# Nanobody mutations against a Halomonas SPOR domain-containing protein

## The starting design

The starting design was a nanobody (VHH) of 124 residues with no reliably predicted position on its target, a SPOR domain-containing protein from Halomonas. All structures and binding outcomes described here came from computation, and none was measured.

Target sequence, possibly a single domain of the protein: GRPAEGRPIYLQIAALGSAESAQALKARLQAELSHPVRVEAATGMHRVQVGPLAHAGQVDPVRDELRRAGFDQAFIVNGAP

Starting nanobody: QVQLVESGGGLVQPGGSLRLSCAASGFTLSNYITGWFRQDPGKEREFVAALLGRPGVTAYADSVKGRFTISRDNAKNTLYLQMNNPKPEDTAVYYCARLLTGNLNPRKGPEAYWGQGTQVTVSS

Computed backbone of the complex, before any changes:
């Protein structure tokens, strides 16, 4: 479905317990993807996410980019409220 | 049909080394997030190391960084954990896992397919 106004869409690849590991994954993915990769830290976890995506129509193409980069298990998250 | 079989556990002295193996069948190991967890009796499983995706980006628990190395042999569809300089606190049952997602939350354990485990005992 469409995201609510003001809540951007991200695809999350991983939630890691180490900032170092999350930054390494970000660096690897950023070289492969056409959208920004970020690390969002909260409550002891470092979430590696691709986005923001402008609209839901961008999800499937970005998921395909991730699959080609070797990451088949990404899932949609809405941006932080 | 997904099966993970760990081997290579046993008794090791501190400062020694041990290599654990996990033979995977029913899936291609490199297409999934896979890794090693360990468990003391009465506690939740604790994350040790993982390989993320086909490129095999590594992630390690802070407690094992620099001592343990995760790797895989795609031709043999086998995941490895090289345990160098083990300590008594590394004593545990070690489990190989194929994870549904990259959520490595140690408190609840990830949703995964699990092996039966292999015991590692580090003598004090």
């Amino acid at each position: 479905g469409r995201p609510a106004e003001g809540r951007p869409i991200y695809l999350q690849i991983a939630a890691l317990g180490s900032a170092e590991s999350a930054q390494a994954l970000k660096a690897r993915l950023q070289a492969e993807l056409s959208h920004p990769v970020r690390v969002e830290a909260a409550t002891g976890m470092h979430r590696v996410q691709v986005g923001p995506l402008a609209h839901a129509g961008q999800v499937d193409p970005v998921r395909d980019e991730l699959r080609r980069a070797g990451f088949d298990q990404a899932f949609i998250v809405n941006g932080a409220p | 049909q997904v099966q993970l079989v760990e081997s290579g556990g046993g008794l090791v002295q501190p400062g020694g080394s041990l290599r654990l193996s996990c033979a995977a069948s029913g899936f291609t190991l490199s297409n999934y997030i896979t890794g090693w967890f360990r468990q003391d009796p009465g506690k939740e499983r604790e994350f040790v190391a993982a390989l993320l995706g086909r490129p095999g980006v590594t992630a390690y628990a802070d407690s094992v960084k620099g001592r343990f190395t995760i790797s895989r042999d795609n031709a043999k569809n086998t995941l490895y954990l090289q345990m160098n300089n083990p300590k008594p606190e590394d004593t545990a049952v070690y489990y190989c896992a194929r994870l549904l997602t990259g959520n490595l939350n140690p408190r609840k354990g990830p949703e995964a397919y699990w092996g039966q485990g292999t015991q590692v005992t580090v003598s004090s």

Residues are numbered sequentially along each chain, without an antibody numbering scheme, and belong to the nanobody unless assigned to the target. Each step was made on the best design so far and compared with it.

## The three CDR loops

The first step put phenylalanine in place of Val57 in CDR2, which had no defined contacts. The mutation was disfavored by the calculation. The variant also lacked a reliable pose, so contacts offered no explanation.

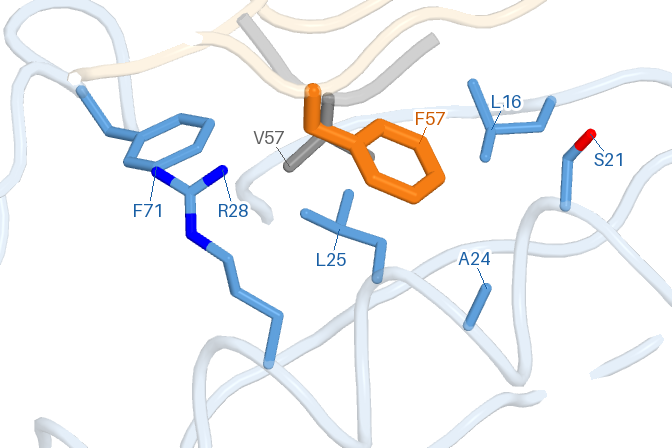
Phenylalanine in place of Val57 near the target's Ala24, Leu25 and Arg28, with the old side chain gray, the new one orange and target residues blue. In every panel, a dashed line is a polar contact in that particular model; some don't hold up in repeat predictions, and the text doesn't count them.

Step 2 combined leucine in place of Asn31 and tryptophan in place of Tyr32, both in CDR1, with isoleucine in place of Leu52 in CDR2. None had known partners. By the model, this variant was less likely to bind. The added hydrophobic surface did not settle its placement.

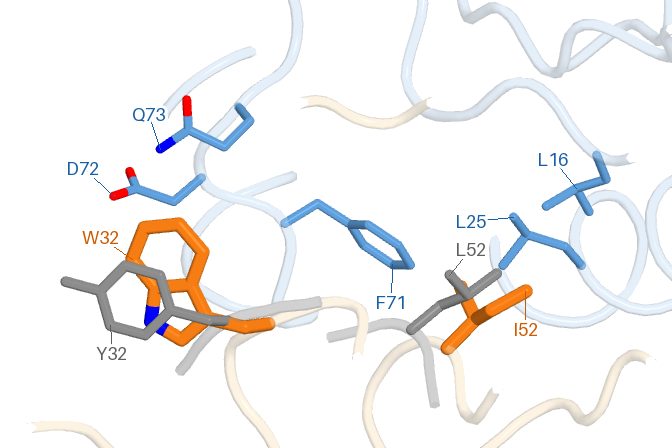
Isoleucine in place of Leu52 and tryptophan in place of Tyr32, with the target's Leu16, Leu25, Phe71, Asp72 and Gln73.

In CDR3, step 3 tried tryptophan in place of Leu100, whose contacts were likewise undefined. A weaker binder was expected, and again there was no dependable pose to interpret.

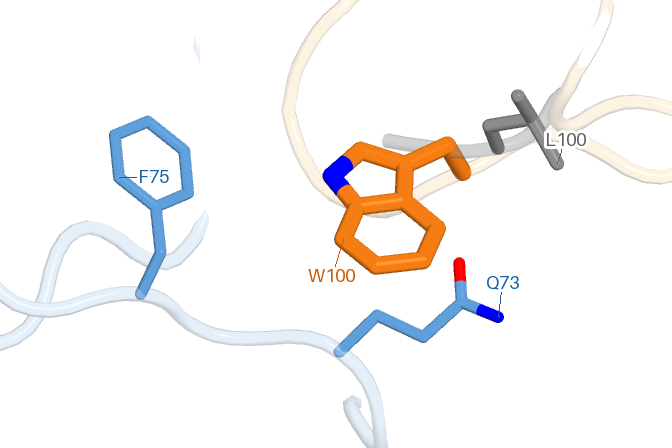
Tryptophan in place of Leu100, with the target's Gln73 and Phe75.

Step 4 introduced alanine in place of Gly53, a CDR2 residue with no established contacts. The calculation disfavored it, and the pose stayed uncertain. Glycine permits backbone angles that other residues resist, which this loop may have needed.

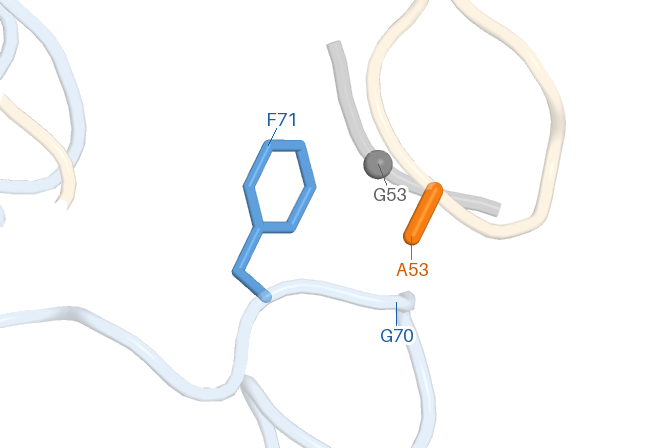
Alanine in place of Gly53, with the target's Gly70 and Phe71.

Step 5 paired asparagine in place of Tyr32 with aspartate in place of Asn103 in CDR3, neither original residue having a defined partner. The variant was more likely to bind, by the model, and both mutations were carried forward. A pose now emerged, with Asn32 grazing the target's Gly70 and Gln73, and Asp103 resting against the target's Ala15. Removing the bulky ring may have let CDR1 approach, but the two effects could not be separated.

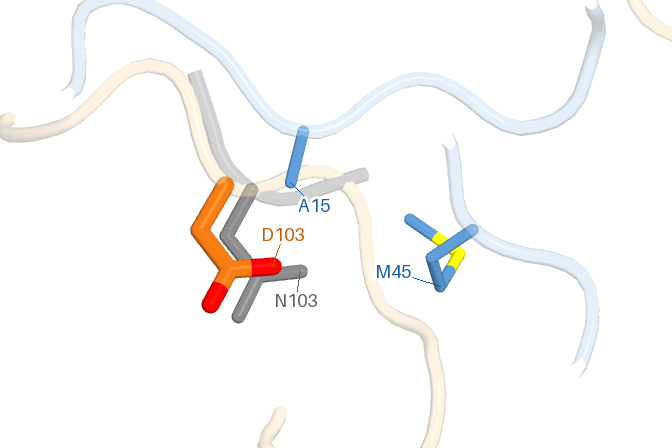
Aspartate in place of Asn103, with the target's Ala15 and Met45.

Step 6 put serine in place of Gly53 and tyrosine in place of Asn105 in CDR3. Gly53 had lightly touched the target's Ala69, Gly70 and Phe71, and Asn105 the target's Met45. This variant was expected to be a much weaker binder, and it lost its defined pose. Together with the alanine result, this suggested little tolerance for a side chain at position 53, although the tyrosine could also have been responsible.

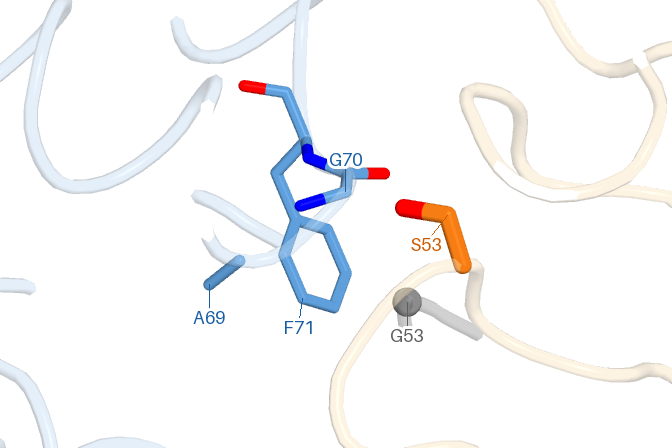
Serine in place of Gly53, laid onto the earlier design's pose, with the target's Ala69, Gly70 and Phe71.

## CDR2 and CDR3 along the target's helices and strands

Step 7 introduced valine in place of Pro55 and glutamate in place of Thr58 in CDR2, plus asparagine in place of Thr101 in CDR3. Pro55 had lain against the target's Arg28, Thr58 had brushed its Ser21, and Thr101 had packed against its Phe75. The calculation favored the combination, and all three mutations were kept.

Val55 packed against the target's Arg28 and Phe71, and its backbone formed a hydrogen bond to that arginine. Glu58 stayed marginal, Asn101 only skimmed the target's Ile13, Gln73 and Phe75, and Asp103 loosened from the target's Ala15. Replacing the rigid proline may have let CDR2 fit the helix better, though that mutation was not tested alone.

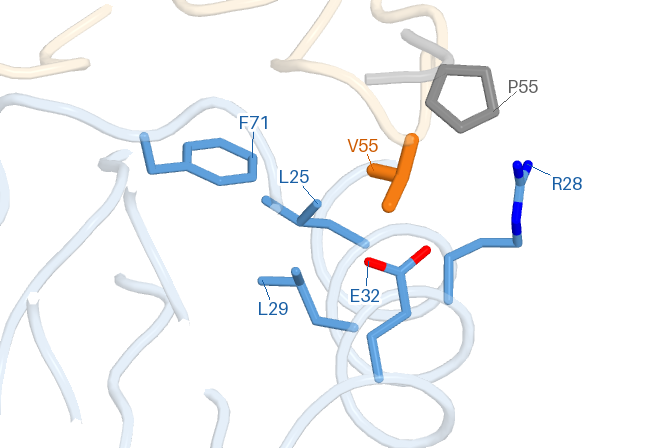
Valine in place of Pro55, with the target's Leu25, Arg28, Leu29, Glu32 and Phe71.

Step 8 tested alanine in place of Asn105, which by then packed against the target's Met45. The model made the variant less likely to bind. Alanine still met the methionine, so the contacts did not explain the decline.

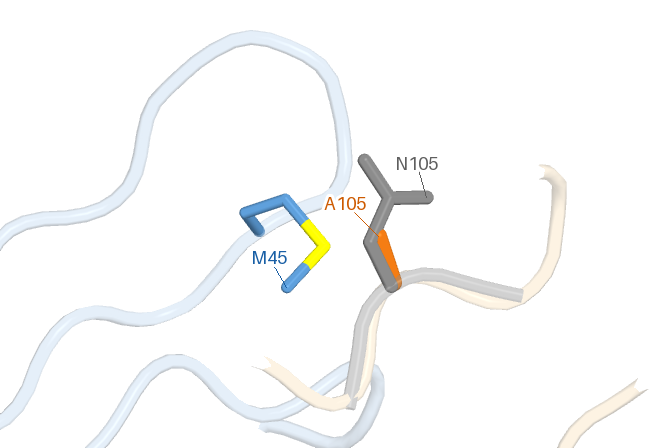
Alanine in place of Asn105, with the target's Met45.

Next came asparagine in place of Leu104 in CDR3. The leucine had packed against the target's Leu16 while its main chain hydrogen-bonded to that of the target's Ala15. The mutation was strongly disfavored by the calculation, and no reliable pose remained. A polar amide probably could not replace the leucine-to-leucine packing that helped hold CDR3 against this strand.

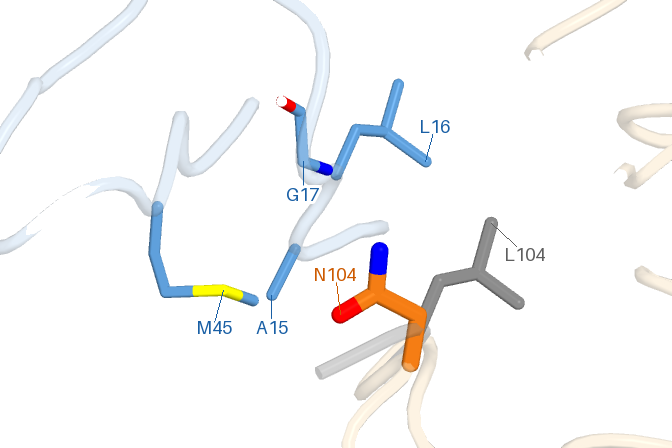
Asparagine in place of Leu104, with the target's Ala15, Leu16, Gly17 and Met45.

Step 10 put isoleucine in place of Val55, which had packed against the target's Arg28 and Phe71 and hydrogen-bonded to the arginine through its backbone. The result was expected to be a weaker binder. Isoleucine kept the interactions with the target's Arg28 but packed against its Leu29 instead of Phe71, suggesting that the extra carbon shifted the fit.

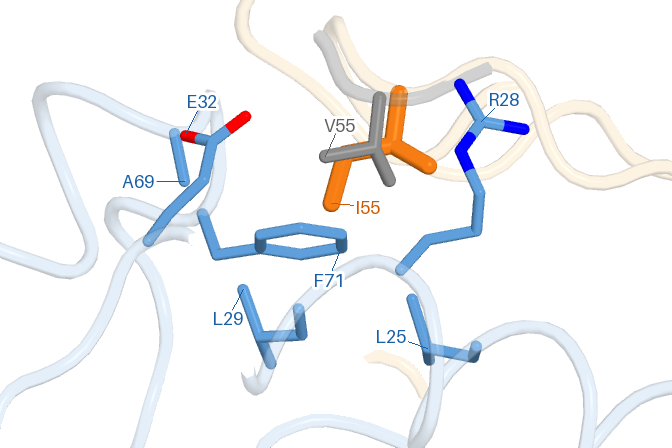
Isoleucine in place of Val55, with the target's Leu25, Arg28, Leu29 and Phe71.

Step 11 used alanine in place of Asp103, then in light contact with the target's Ala15 and Met45. Binding was less likely, by the model. Alanine grazed only the target's Ala15. So small a difference explained little, and the aspartate may instead have helped shape the loop.

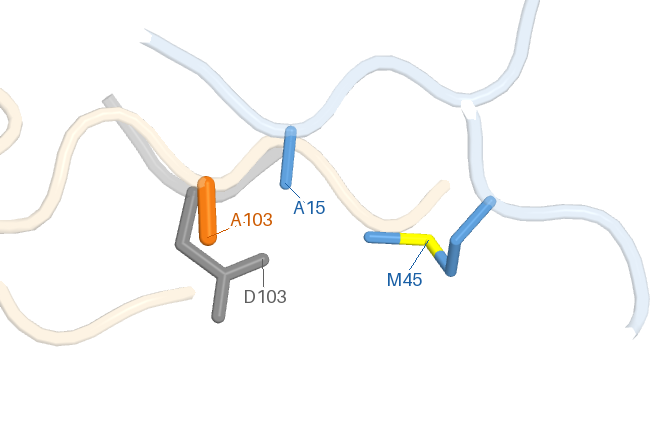
Alanine in place of Asp103, with the target's Ala15 and Met45.

In step 12, asparagine was tried in place of Leu100, which just reached the target's Gln73. The calculation disfavored the variant. The faint contact persisted and gave no clear reason, although leucine had now been preferred to both a larger and a more polar residue.

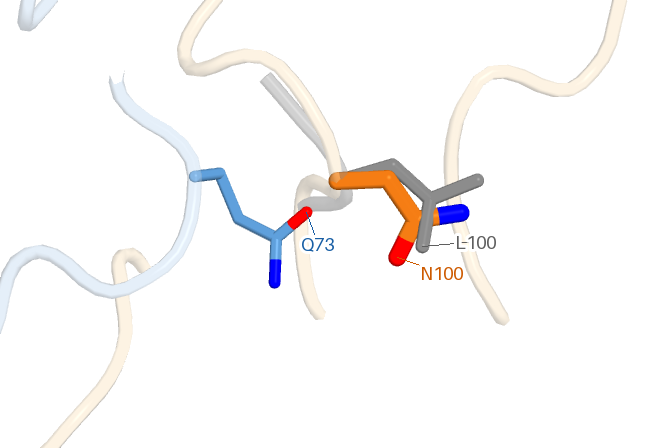
Asparagine in place of Leu100, with the target's Gln73.

Step 13 placed tyrosine in place of Arg54 in CDR2. The arginine side chain had hydrogen-bonded to the backbone of the target's Arg68, and the residue had also packed against the target's Ala69 and bonded to it main chain to main chain. Weaker binding was expected. Tyrosine preserved the interactions with the target's Ala69 but lost the bond to its Arg68. A long, positive side chain probably suited the exposed carbonyls at this helix end.

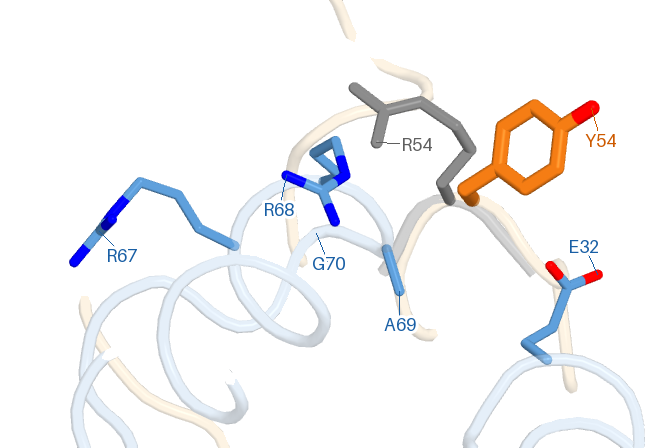
Tyrosine in place of Arg54, with the target's Glu32, Arg68 and Ala69.

Step 14 introduced valine in place of Gly102 in CDR3, whose main chain had hydrogen-bonded to that of the target's Ala15. By the model, the variant was more likely to bind, and it became the best design so far. Valine kept the bond and added packing against the target's Ala14 and Phe71, apparently filling hydrophobic space that glycine had left empty. Ile33 also gained packing against the target's Gly70, while Leu52 lost its packing against the target's Phe71.

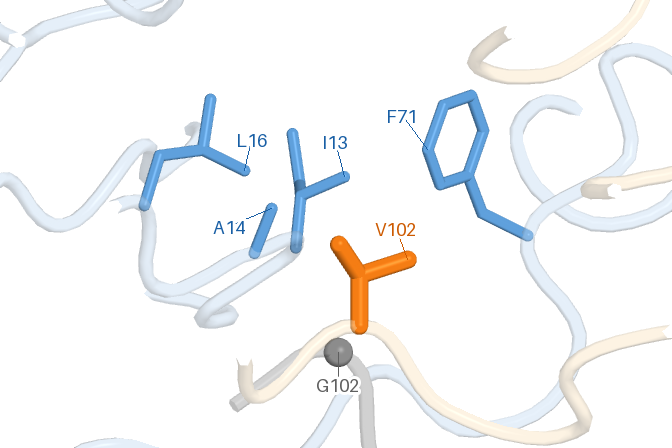
Valine in place of Gly102, with the target's Ile13, Ala14, Leu16 and Phe71.

## The loops facing the target's Ser21 and Gly70

Step 15 tried tyrosine in place of Glu58, whose backbone had hydrogen-bonded to the target's Ser21. This was disfavored by the calculation. The bond survived, but Arg54 no longer packed against the target's Ala69, hinting at an indirect disturbance of CDR2.

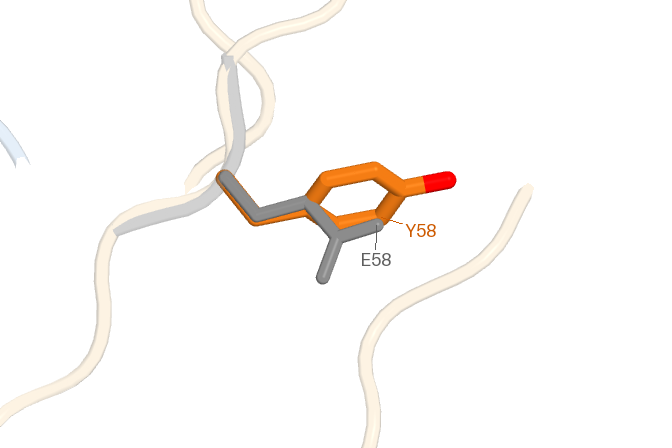
Tyrosine in place of Glu58, with no target residue close enough to be drawn.

Step 16 combined serine in place of Asn31, threonine in place of Glu58 and glycine in place of Lys108 in CDR3. Asn31 had brushed the target's Gly70, Glu58 had made the backbone bond to the target's Ser21, and Lys108 had no lasting contact. The variant was expected to be a weaker binder.

Ser31 and Thr58 only grazed those partners, and Gly108 stayed clear. Elsewhere, Leu52 and Asn105 regained packing against the target's Phe71 and Met45, respectively. However, Ile33 stopped packing against the target's Gly70, and Arg98 lost a salt bridge to the target's Asp72. These losses may have outweighed the gains, but no single mutation could be blamed.

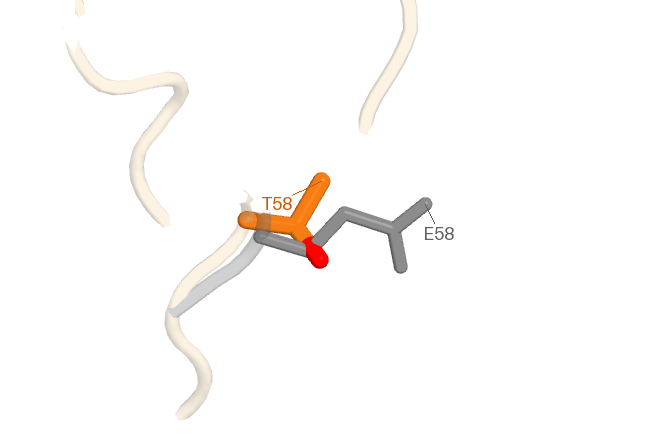
Threonine in place of Glu58, with no target residue near enough to appear.

Step 17 brought phenylalanine in place of Val57, asparagine in place of Ala59 in CDR2, and methionine in place of Leu104. Val57 had sat against the target's Ala24, Leu25 and Arg28, and Ala59 had brushed its Ser21. Leu104 had packed against the target's Leu16 and shared a main-chain bond with its Ala15. The variant was far less likely to bind, by the model, and could not be placed reliably. Phenylalanine, already disfavored in step 1, may have crowded the helix, though the other mutations could have contributed.

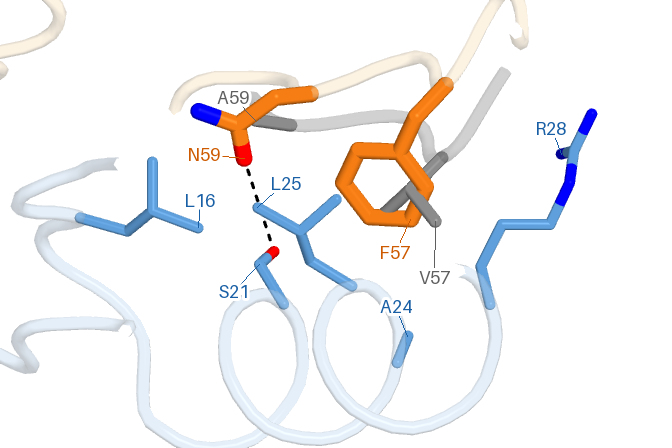
Phenylalanine in place of Val57 and asparagine in place of Ala59, with the target's Ser21, Ala24, Leu25 and Arg28.

Step 18 put serine in place of Ile33 in CDR1, which had packed against the target's Gly70 and Phe71. The calculation strongly favored this mutation, and it was kept. Ser33 hydrogen-bonded to the backbone of the target's Gly70 through both its main chain and its hydroxyl. Leu100 gained packing and a main-chain bond with the target's Gln73, and Asn105 packed against the target's Met45, although Glu58 lost its bond to the target's Ser21. The small polar side chain probably let the nanobody settle closer to this loop's exposed backbone.

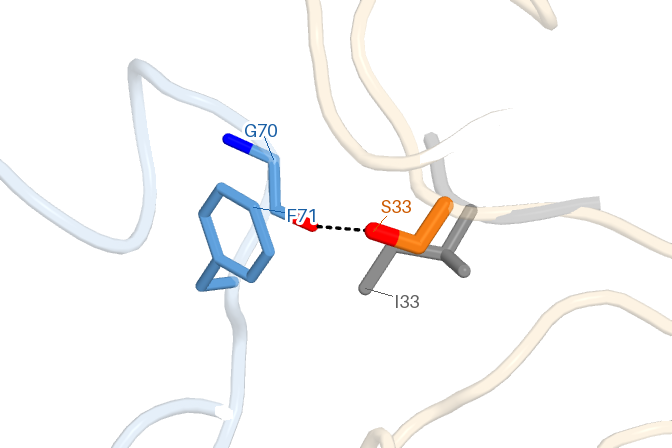
Serine in place of Ile33, with the target's Gly70 and Phe71.

## The complete interface

The best design overall came from step 18 and carried Asn32, Ser33, Val55, Glu58, Asn101, Val102 and Asp103. It was expected to be a much stronger binder than the starting design, and its interface was predicted with confidence.

Final nanobody: QVQLVESGGGLVQPGGSLRLSCAASGFTLSNNSTGWFRQDPGKEREFVAALLGRVGVEAYADSVKGRFTISRDNAKNTLYLQMNNPKPEDTAVYYCARLLNVDLNPRKGPEAYWGQGTQVTVSS

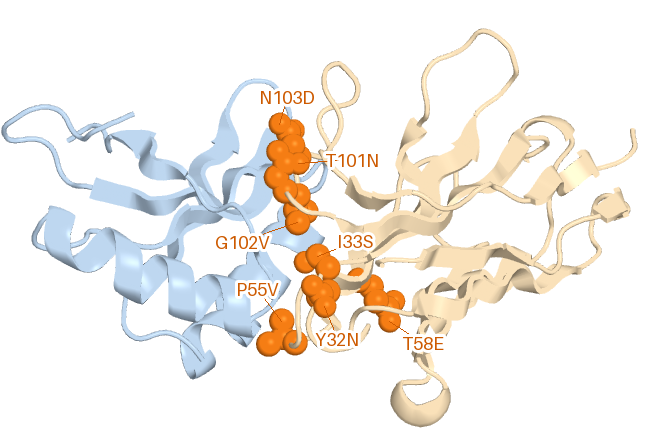
The final complex, with the target pale blue, the nanobody pale orange and side chains that differ from the start as orange spheres.

The predictions favored compact aliphatic side chains over the target's hydrophobic patch. Val102 covered the target's Ala14 and Phe71, Leu104 its Leu16, and Leu52 its Leu16, Leu25 and Phe71. Along the helix, Val57 met the target's Ala24, Leu25 and Arg28, while Val55 met its Arg28 and Glu32.

Around this patch, the predictions favored hydrogen bonds to the target's backbone. Small, polar Ser33 engaged the target's Gly70, Leu100 its Gln73, Arg54 its Arg68 and Ala69, and both Val102 and Leu104 its Ala15. Positive side chains matched nearby acids, with Arg54 forming a salt bridge to the target's Glu32 and Arg98 to its Asp72. Asn105 rested against the target's Met45.

The calculations argued against aromatic residues at positions 54, 57, 58 and 100, isoleucine at 33 or 55, asparagine at 100 or 104, and alanine at 103 or 105. They also favored leaving Gly53 without a side chain, although that evidence was less direct.